Researcher: The target is ferritin from Bacteroidota, with this sequence: MLSKKLEKAIIEQIKAEEESSRLYLSMASWCEVNGFAGAAQFLFAHATEEREHALKFLYYVNDRGGHARVQALEEPVCEFKSLQAVFEQVLEHEILVTSLINNLVALSMDEKDFTTHNFLQWFVTEQIEEESLARSILDKFKLAAGEKGGLFHIDKELAGMAAAEAAAGGE

The starting binder is: GIEAIIEEIRRISARLKILAKIHAKAPGSPEGLKIRRVIRKLRLRRWFLKRELRRAAAAEGKEGDPEVLEALSQ

Modelled complex:
């Protein structure tokens, strides 16, 4: 049985994950209209994954005898200075989400809710990967700085990641 | 059924072991990054399958079935 404090905190996390999904959808839309089809495919897939993260939290609250109330979402930013700026904001956002996950871990420990602590470890591992992936992508922009066709190659690589993910999952 | 869910969980777990080994050989390469995306997708799918399995096993009174318990430990 979840405490009321943990239930409320996890419901706020559902909102945060849904806002992540909408942010990545907004970025994907911007990439598409600006000719970055590969980045768009990557970010559309990423938006879908963040939606599934929200569902994991929602199911967990309900499975623990709570009621995962669905909350209102804020409008995401929709304009970006460059493709590199999009991915800089991805990293910044994932760092914020990591801090939110860490706060939930701390709360679960304070309440000695070891079931919740164990559930959250999936997200702890996921956030390491989220930040690392964003940093890896940003490193490619730094390496391509000033190179002719650099954005084209980065965009193609992002498309390849999206395609590999799509092929691997039961589409 | 329960048996189909168990088999899919096992298939995903076996594939994750193989992918981890391939990734370890070239983690920062373009191939490594593709594998990381696939691993993330499969980890998420497996979690939802385990939840489905728990619910199906409860509905059939099979929570203590050794094959159910083994699949949930994946």
């Amino acid at each position: 049985m979840l405490s009321k404090k943990l239930e409320k905190a996890i419901i706020e996390q559902i909102k945060a994950e849904e806002e992540s999904s909408r942010l990545y959808l907004s970025m994907a839309s911007w990439c598409e209209v600006n000719g970055f089809a590969g980045a768009a495919q990557f970010l559309f897939a990423h938006a879908t994954e963040e939606r599934e993260h929200a569902l994991k939290f929602l199911y967990y609250v309900n499975d623990r005898g709570g009621h995962a109330r669905v909350q209102a979402l804020e409008e995401p930013v929709c304009e970006f200075k460059s493709l590199q700026a999009v991915f800089e904001q991805v990293l910044e956002h994932e760092i914020l989400v990591t801090s939110l996950i860490n706060n939930l871990v701390a709360l679960s420990m304070d309440e000695k809710d070891f079931t919740t602590h164990n559930f959250l470890q999936w997200f702890v591992t996921e956030q390491i990967e989220e930040e690392s992936l964003a940093r890896s992508i940003l490193d490619k922009f730094k390496l391509a700085a000033g190179e002719k066709g650099g954005l084209f190659h980065i965009d193609k690589e992002l498309a390849g990641m999206a395609a590999a993910e799509a092929a691997a999952g039961g589409e | 059924g329960i048996e189909a869910i168990i088999e899919e969980i096992r298939r995903i777990s076996a594939r994750l072991k193989i992918l981890a080994k391939i990734h370890a050989k070239a983690p920062g390469s373009p191939e490594g990054l593709k594998i990381r995306r696939v691993i993330r997708k499969l980890r998420l799918r497996r979690w939802f399958l385990k939840r489905e399995l728990r619910r199906a096993a409860a509905a059939e009174g099979k929570e203590g079935d050794p094959e159910v318990l083994e699949a949930l430990s994946q």

Modeller: All structures here are computed rather than measured, as is every verdict on whether a change strengthens, weakens or preserves binding.

Researcher: The first variant is W47->H. The binder's W47, on its second helix, lies against the target's K56, Y59 and F119. How does histidine fare?

Modeller: It is strongly disfavored by the calculation. No reliable bound arrangement emerges, so there are no new contacts to describe. A smaller, more polar ring probably cannot cover this largely aromatic patch as tryptophan does.

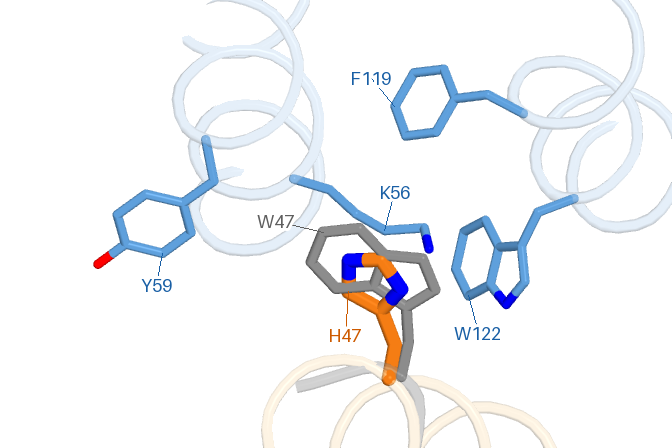
W47->H, with the old side chain in gray, the new one in orange and target residues K56, Y59, F119 and W122 in blue. Each close-up shows one of several predicted models, with close polar atoms joined by dashes; the text goes by what most predictions agree on, which may be fewer bonds.

Researcher: Back on the starting design, what about R40->F? The binder's R40 forms salt bridges with target E49, E126 and E130 and rests against E129.

Modeller: The calculation disfavors it. Phenylalanine sits against target E126, but the salt bridges vanish, and binder residues 36 to 38 lose some contacts too. This acidic cluster appears to need a positive partner.

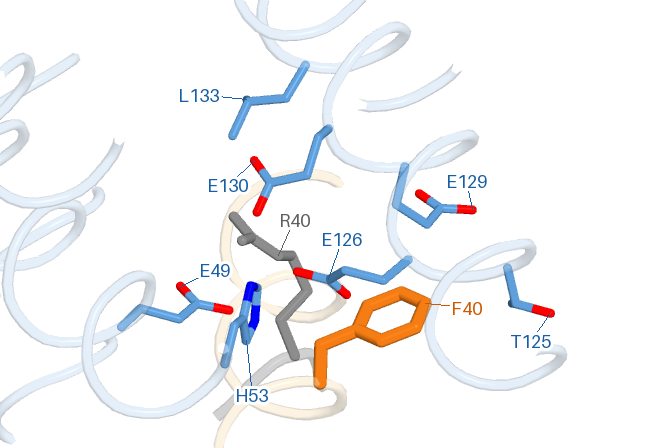
R40->F among target residues including E49, E126, E129 and E130.

Researcher: Next is R36->N/R43->Y/L44->Y. Binder R36 pairs with target E129 and hydrogen-bonds to S132, binder R43 meets target W122 and E126, and binder L44 touches target E52, H53 and W122.

Modeller: Together they are heavily disfavored, and the binder cannot be placed with confidence. Removing positive charges beside glutamates may hurt, as may adding bulky rings, but no single change can be blamed.

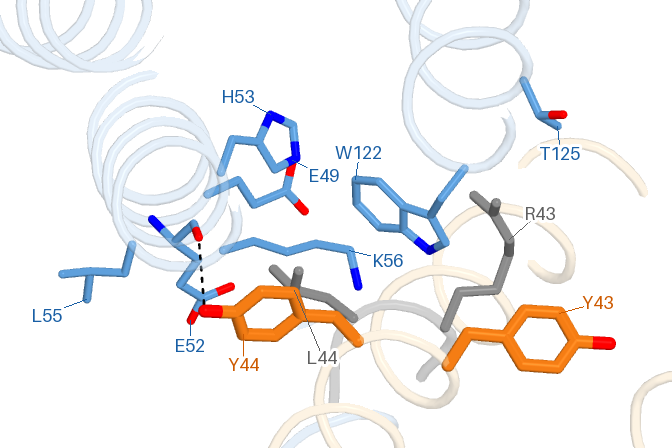
The R43->Y/L44->Y changes near target residues including E52, H53, K56 and W122.

Researcher: And R51->L? The binder's R51 leans on target Y59 and forms a salt bridge with D63.

Modeller: That variant is disfavored. Leucine still reaches target Y59 but cannot pair with D63, which likely accounts for the cost. Binder W47 also loses contact with target Y59.

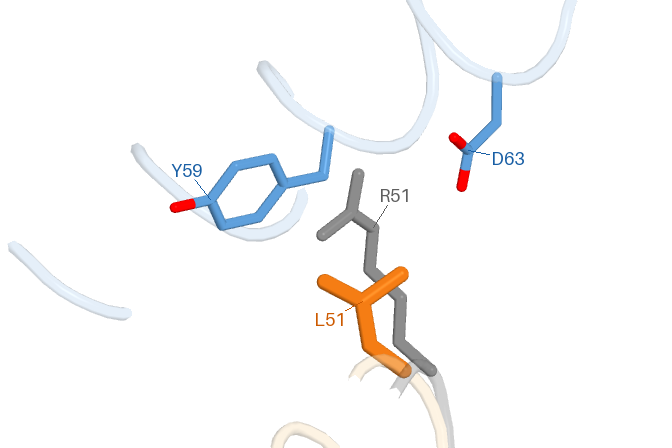
R51->L beside target Y59 and D63.

Researcher: What does R51->E do, reversing the charge beside the same target residues?

Modeller: It too is disfavored, so the starting design remains the baseline. The glutamate lies close to target D63, presumably turning an attraction into a repulsion.

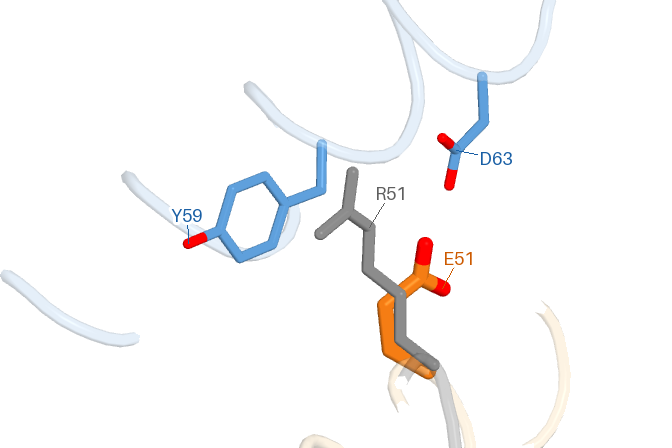
R51->E beside target Y59 and D63.

Researcher: H23->R is on the binder's first helix, where the histidine has no consistent contact with the target. What happens?

Modeller: This change is favored by the calculation and joins the baseline. The arginine only grazes target E129. Elsewhere, hydrogen bonds appear between the binder's G28 backbone and target K140, and between binder R43 and the target's W122 backbone. Extra positive charge near an acidic surface may help, though such a light contact hardly explains the result.

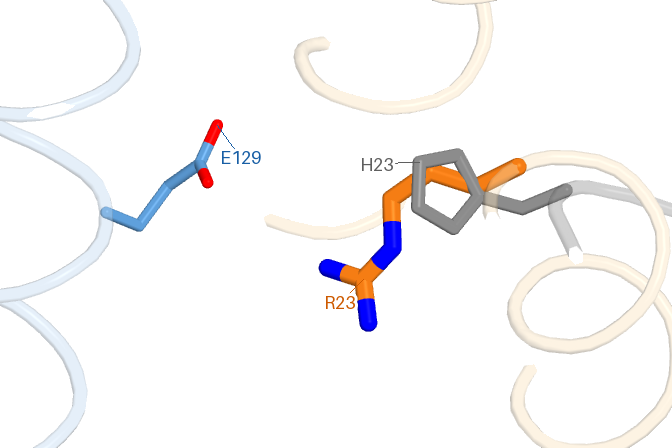
H23->R with target E129.

Researcher: With R23 now in the binder, how does R51->E fare? The arginine being replaced still contacts target Y59 and D63.

Modeller: The calculation disfavors it here as well. The glutamate again sits near target D63, so repulsion is a plausible cause in both backgrounds.

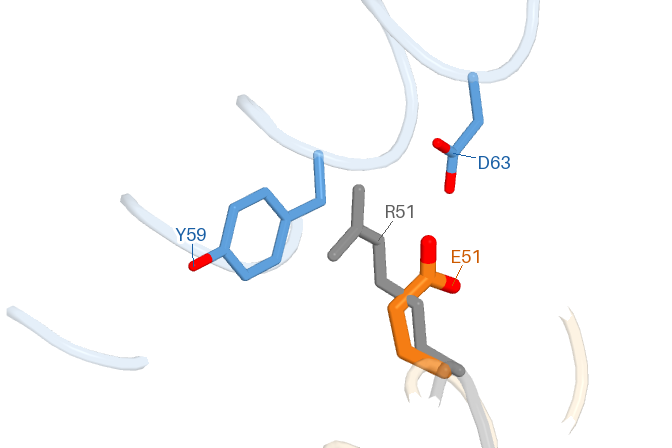
R51->E in the R23 binder, with target Y59 and D63.

Researcher: What about P30->S? The binder's P30, early in the second helix, rests on target E157.

Modeller: The calculation is essentially indifferent, and the baseline keeps proline. Serine only brushes target E157, which suggests that close packing there matters little.

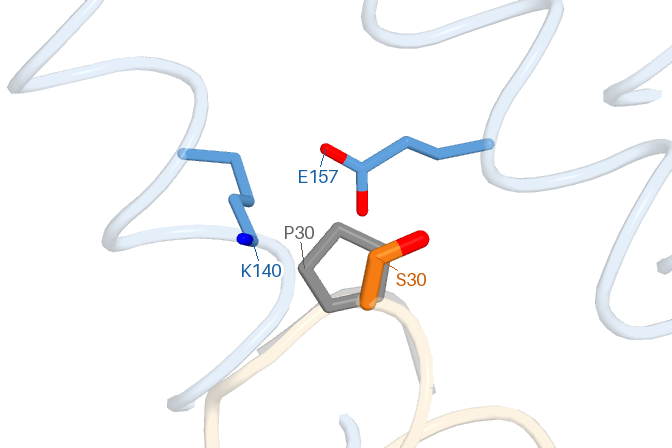
P30->S with target K140 and E157.

Researcher: Now take P30->S/R36->L/L44->N. Binder P30 touches target E157. Binder R36 pairs with target E129, lies against L133 and hydrogen-bonds to S132 and S136. Binder L44 contacts target E49, E52, H53 and W122.

Modeller: The combination is favored, and all three changes enter the baseline. Binder S30 skims target K140 and E157, binder L36 fits against target E129 and L133, and binder N44 hydrogen-bonds to target E52 and K56. A small amide plausibly suits those charged neighbors, while leucine preserves the packing at 36. Serine was neutral alone, but the individual contributions here cannot be separated.

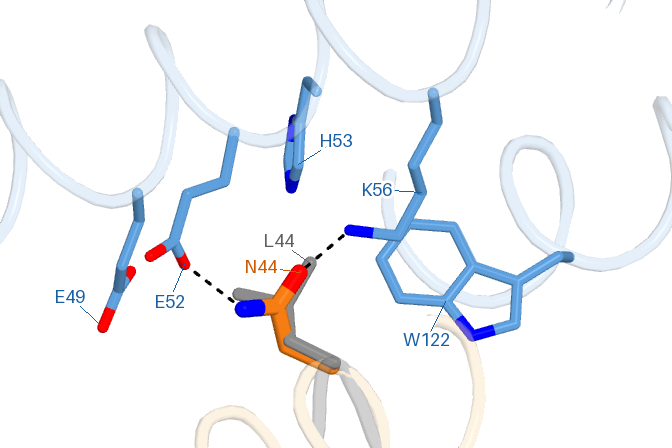
The L44->N change among target E49, E52, H53, K56 and W122.

Researcher: From that baseline, what does K34->L do? The binder's K34 runs along target G160, M161 and A164.

Modeller: It comes out disfavored. Of those target residues, leucine retains only A164, and binder R43 loses its hold on target W122. Lysine's long, flexible chain probably spans this stretch better than a shorter, branched one.

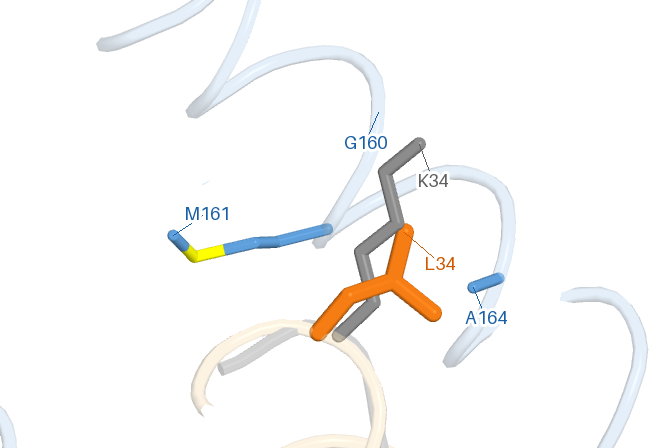
K34->L with target G160, M161 and A164.

Researcher: And W47->R? In this baseline the binder's tryptophan contacts target K56, F119 and W122.

Modeller: The calculation disfavors it by a wide margin and yields no dependable complex. Arginine is long, but it lacks the broad hydrophobic face of tryptophan and could repel target K56. Taken with histidine, it points to a need for a large aromatic surface here.

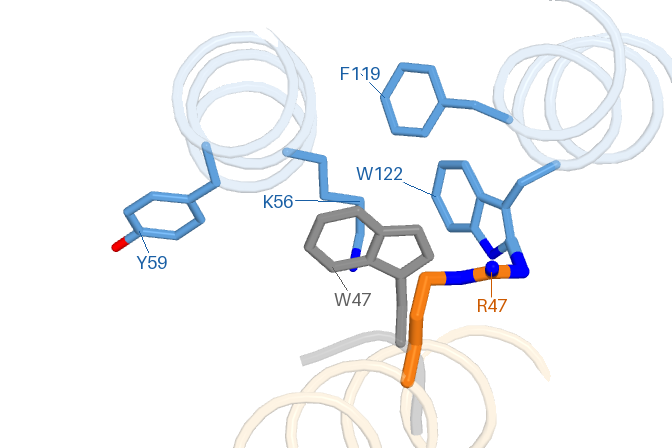
W47->R with target K56, Y59, F119 and W122.

Researcher: How about R43->L? The binder's R43 lies across target W122 and T125, hydrogen-bonds to the W122 backbone and forms a salt bridge with E126.

Modeller: That is strongly disfavored. Leucine scarcely reaches target W122, and the binder shifts, with its L33 and K34 losing contacts farther along the helix. Arginine's mix of reach, charge and hydrogen bonding seems to hold the helix in position.

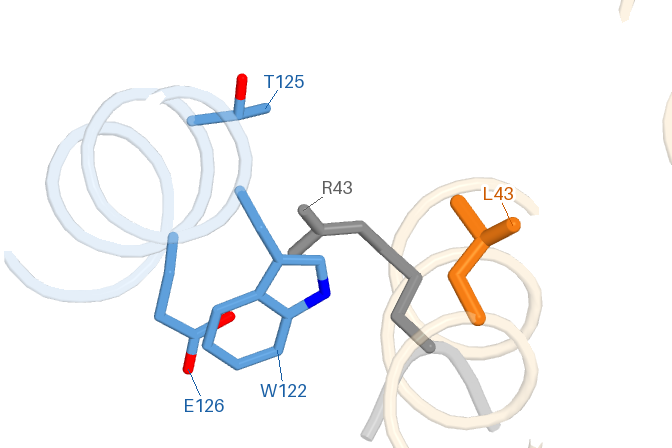
R43->L with target W122, T125 and E126.

Researcher: Next is N44->F, replacing the binder asparagine that hydrogen-bonds to target E52 and K56.

Modeller: Phenylalanine is heavily disfavored by the calculation. It touches target E52 but cannot make those hydrogen bonds, and binder R43 comes away from target W122 and T125. Since leucine was accommodated here earlier, the ring's bulk may matter as well as the lost polarity.

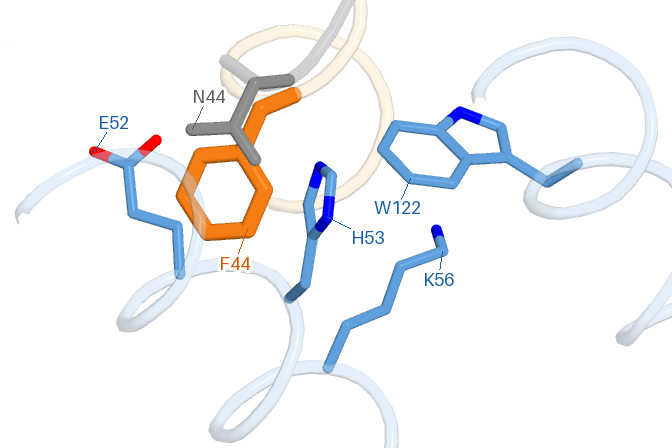
N44->F among target E52, H53, K56 and W122.

Researcher: What of R40->K? The binder's arginine has salt bridges to target E49, E126 and E130 and also presses against the latter two.

Modeller: Lysine is favored and becomes part of the baseline. It keeps the same salt bridges without the close packing. Its slimmer tip may fit the acidic cluster more easily, although the contacts do not show why it does better. Unlike phenylalanine, it preserves the positive charge.

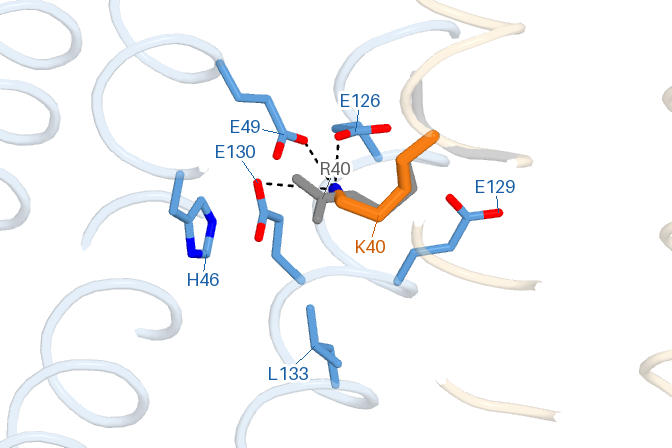
R40->K among target residues including E49, E126 and E130.

Researcher: And F48->H? The binder's F48 nestles against target E52, L55, K56 and Y59.

Modeller: The calculation disfavors it, so phenylalanine stays. Histidine gains a hydrogen bond to target E52 but gives up the broader packing, and binder N44 loses its own bond to that glutamate. The two side chains may be competing for one partner.

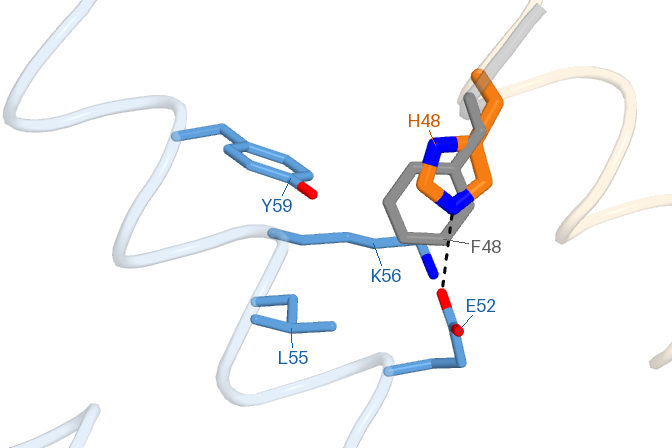
F48->H with target E52, L55, K56 and Y59.

Researcher: Which design is best overall?

Modeller: The one carrying H23->R/P30->S/R36->L/R40->K/L44->N. The calculation strongly favors it over the start and predicts its interface with confidence. Its sequence is: GIEAIIEEIRRISARLKILAKIRAKAPGSSEGLKILRVIKKLRNRRWFLKRELRRAAAAEGKEGDPEVLEALSQ

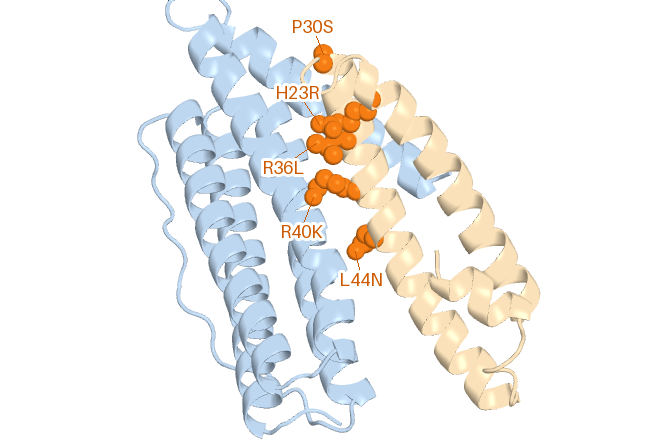
The whole final complex, with the target in pale blue, the binder in pale orange and side chains that differ from the start as orange spheres.

Researcher: So what does this target want from a binder?

Modeller: The predictions favor a helix that brings positive side chains to the target's acidic residues and large rings to its aromatic patch. On the binder, that means lysine in preference to arginine at 40, facing target E49, E126 and E130, with arginine at 43 for target W122 and E126 and at 51 for target D63. Binder R37 also pairs with target E49 and E165, though no variant tests it. Binder W47 and F48 cover the target surface around L55, Y59, F119 and W122, and binder K34 supplies reach along target G160 to A164.

Leucine at binder position 36 and a small hydrogen-bonding asparagine at 44 are supported only as a set with serine at 30, while arginine at 23 is favored at the edge of the interface. The predictions argue against putting a ring in place of the charge at 40, leucine at 34, 43 or 51, an acid at 51, a bulky aromatic at 44, or more polar residues at 47 and 48.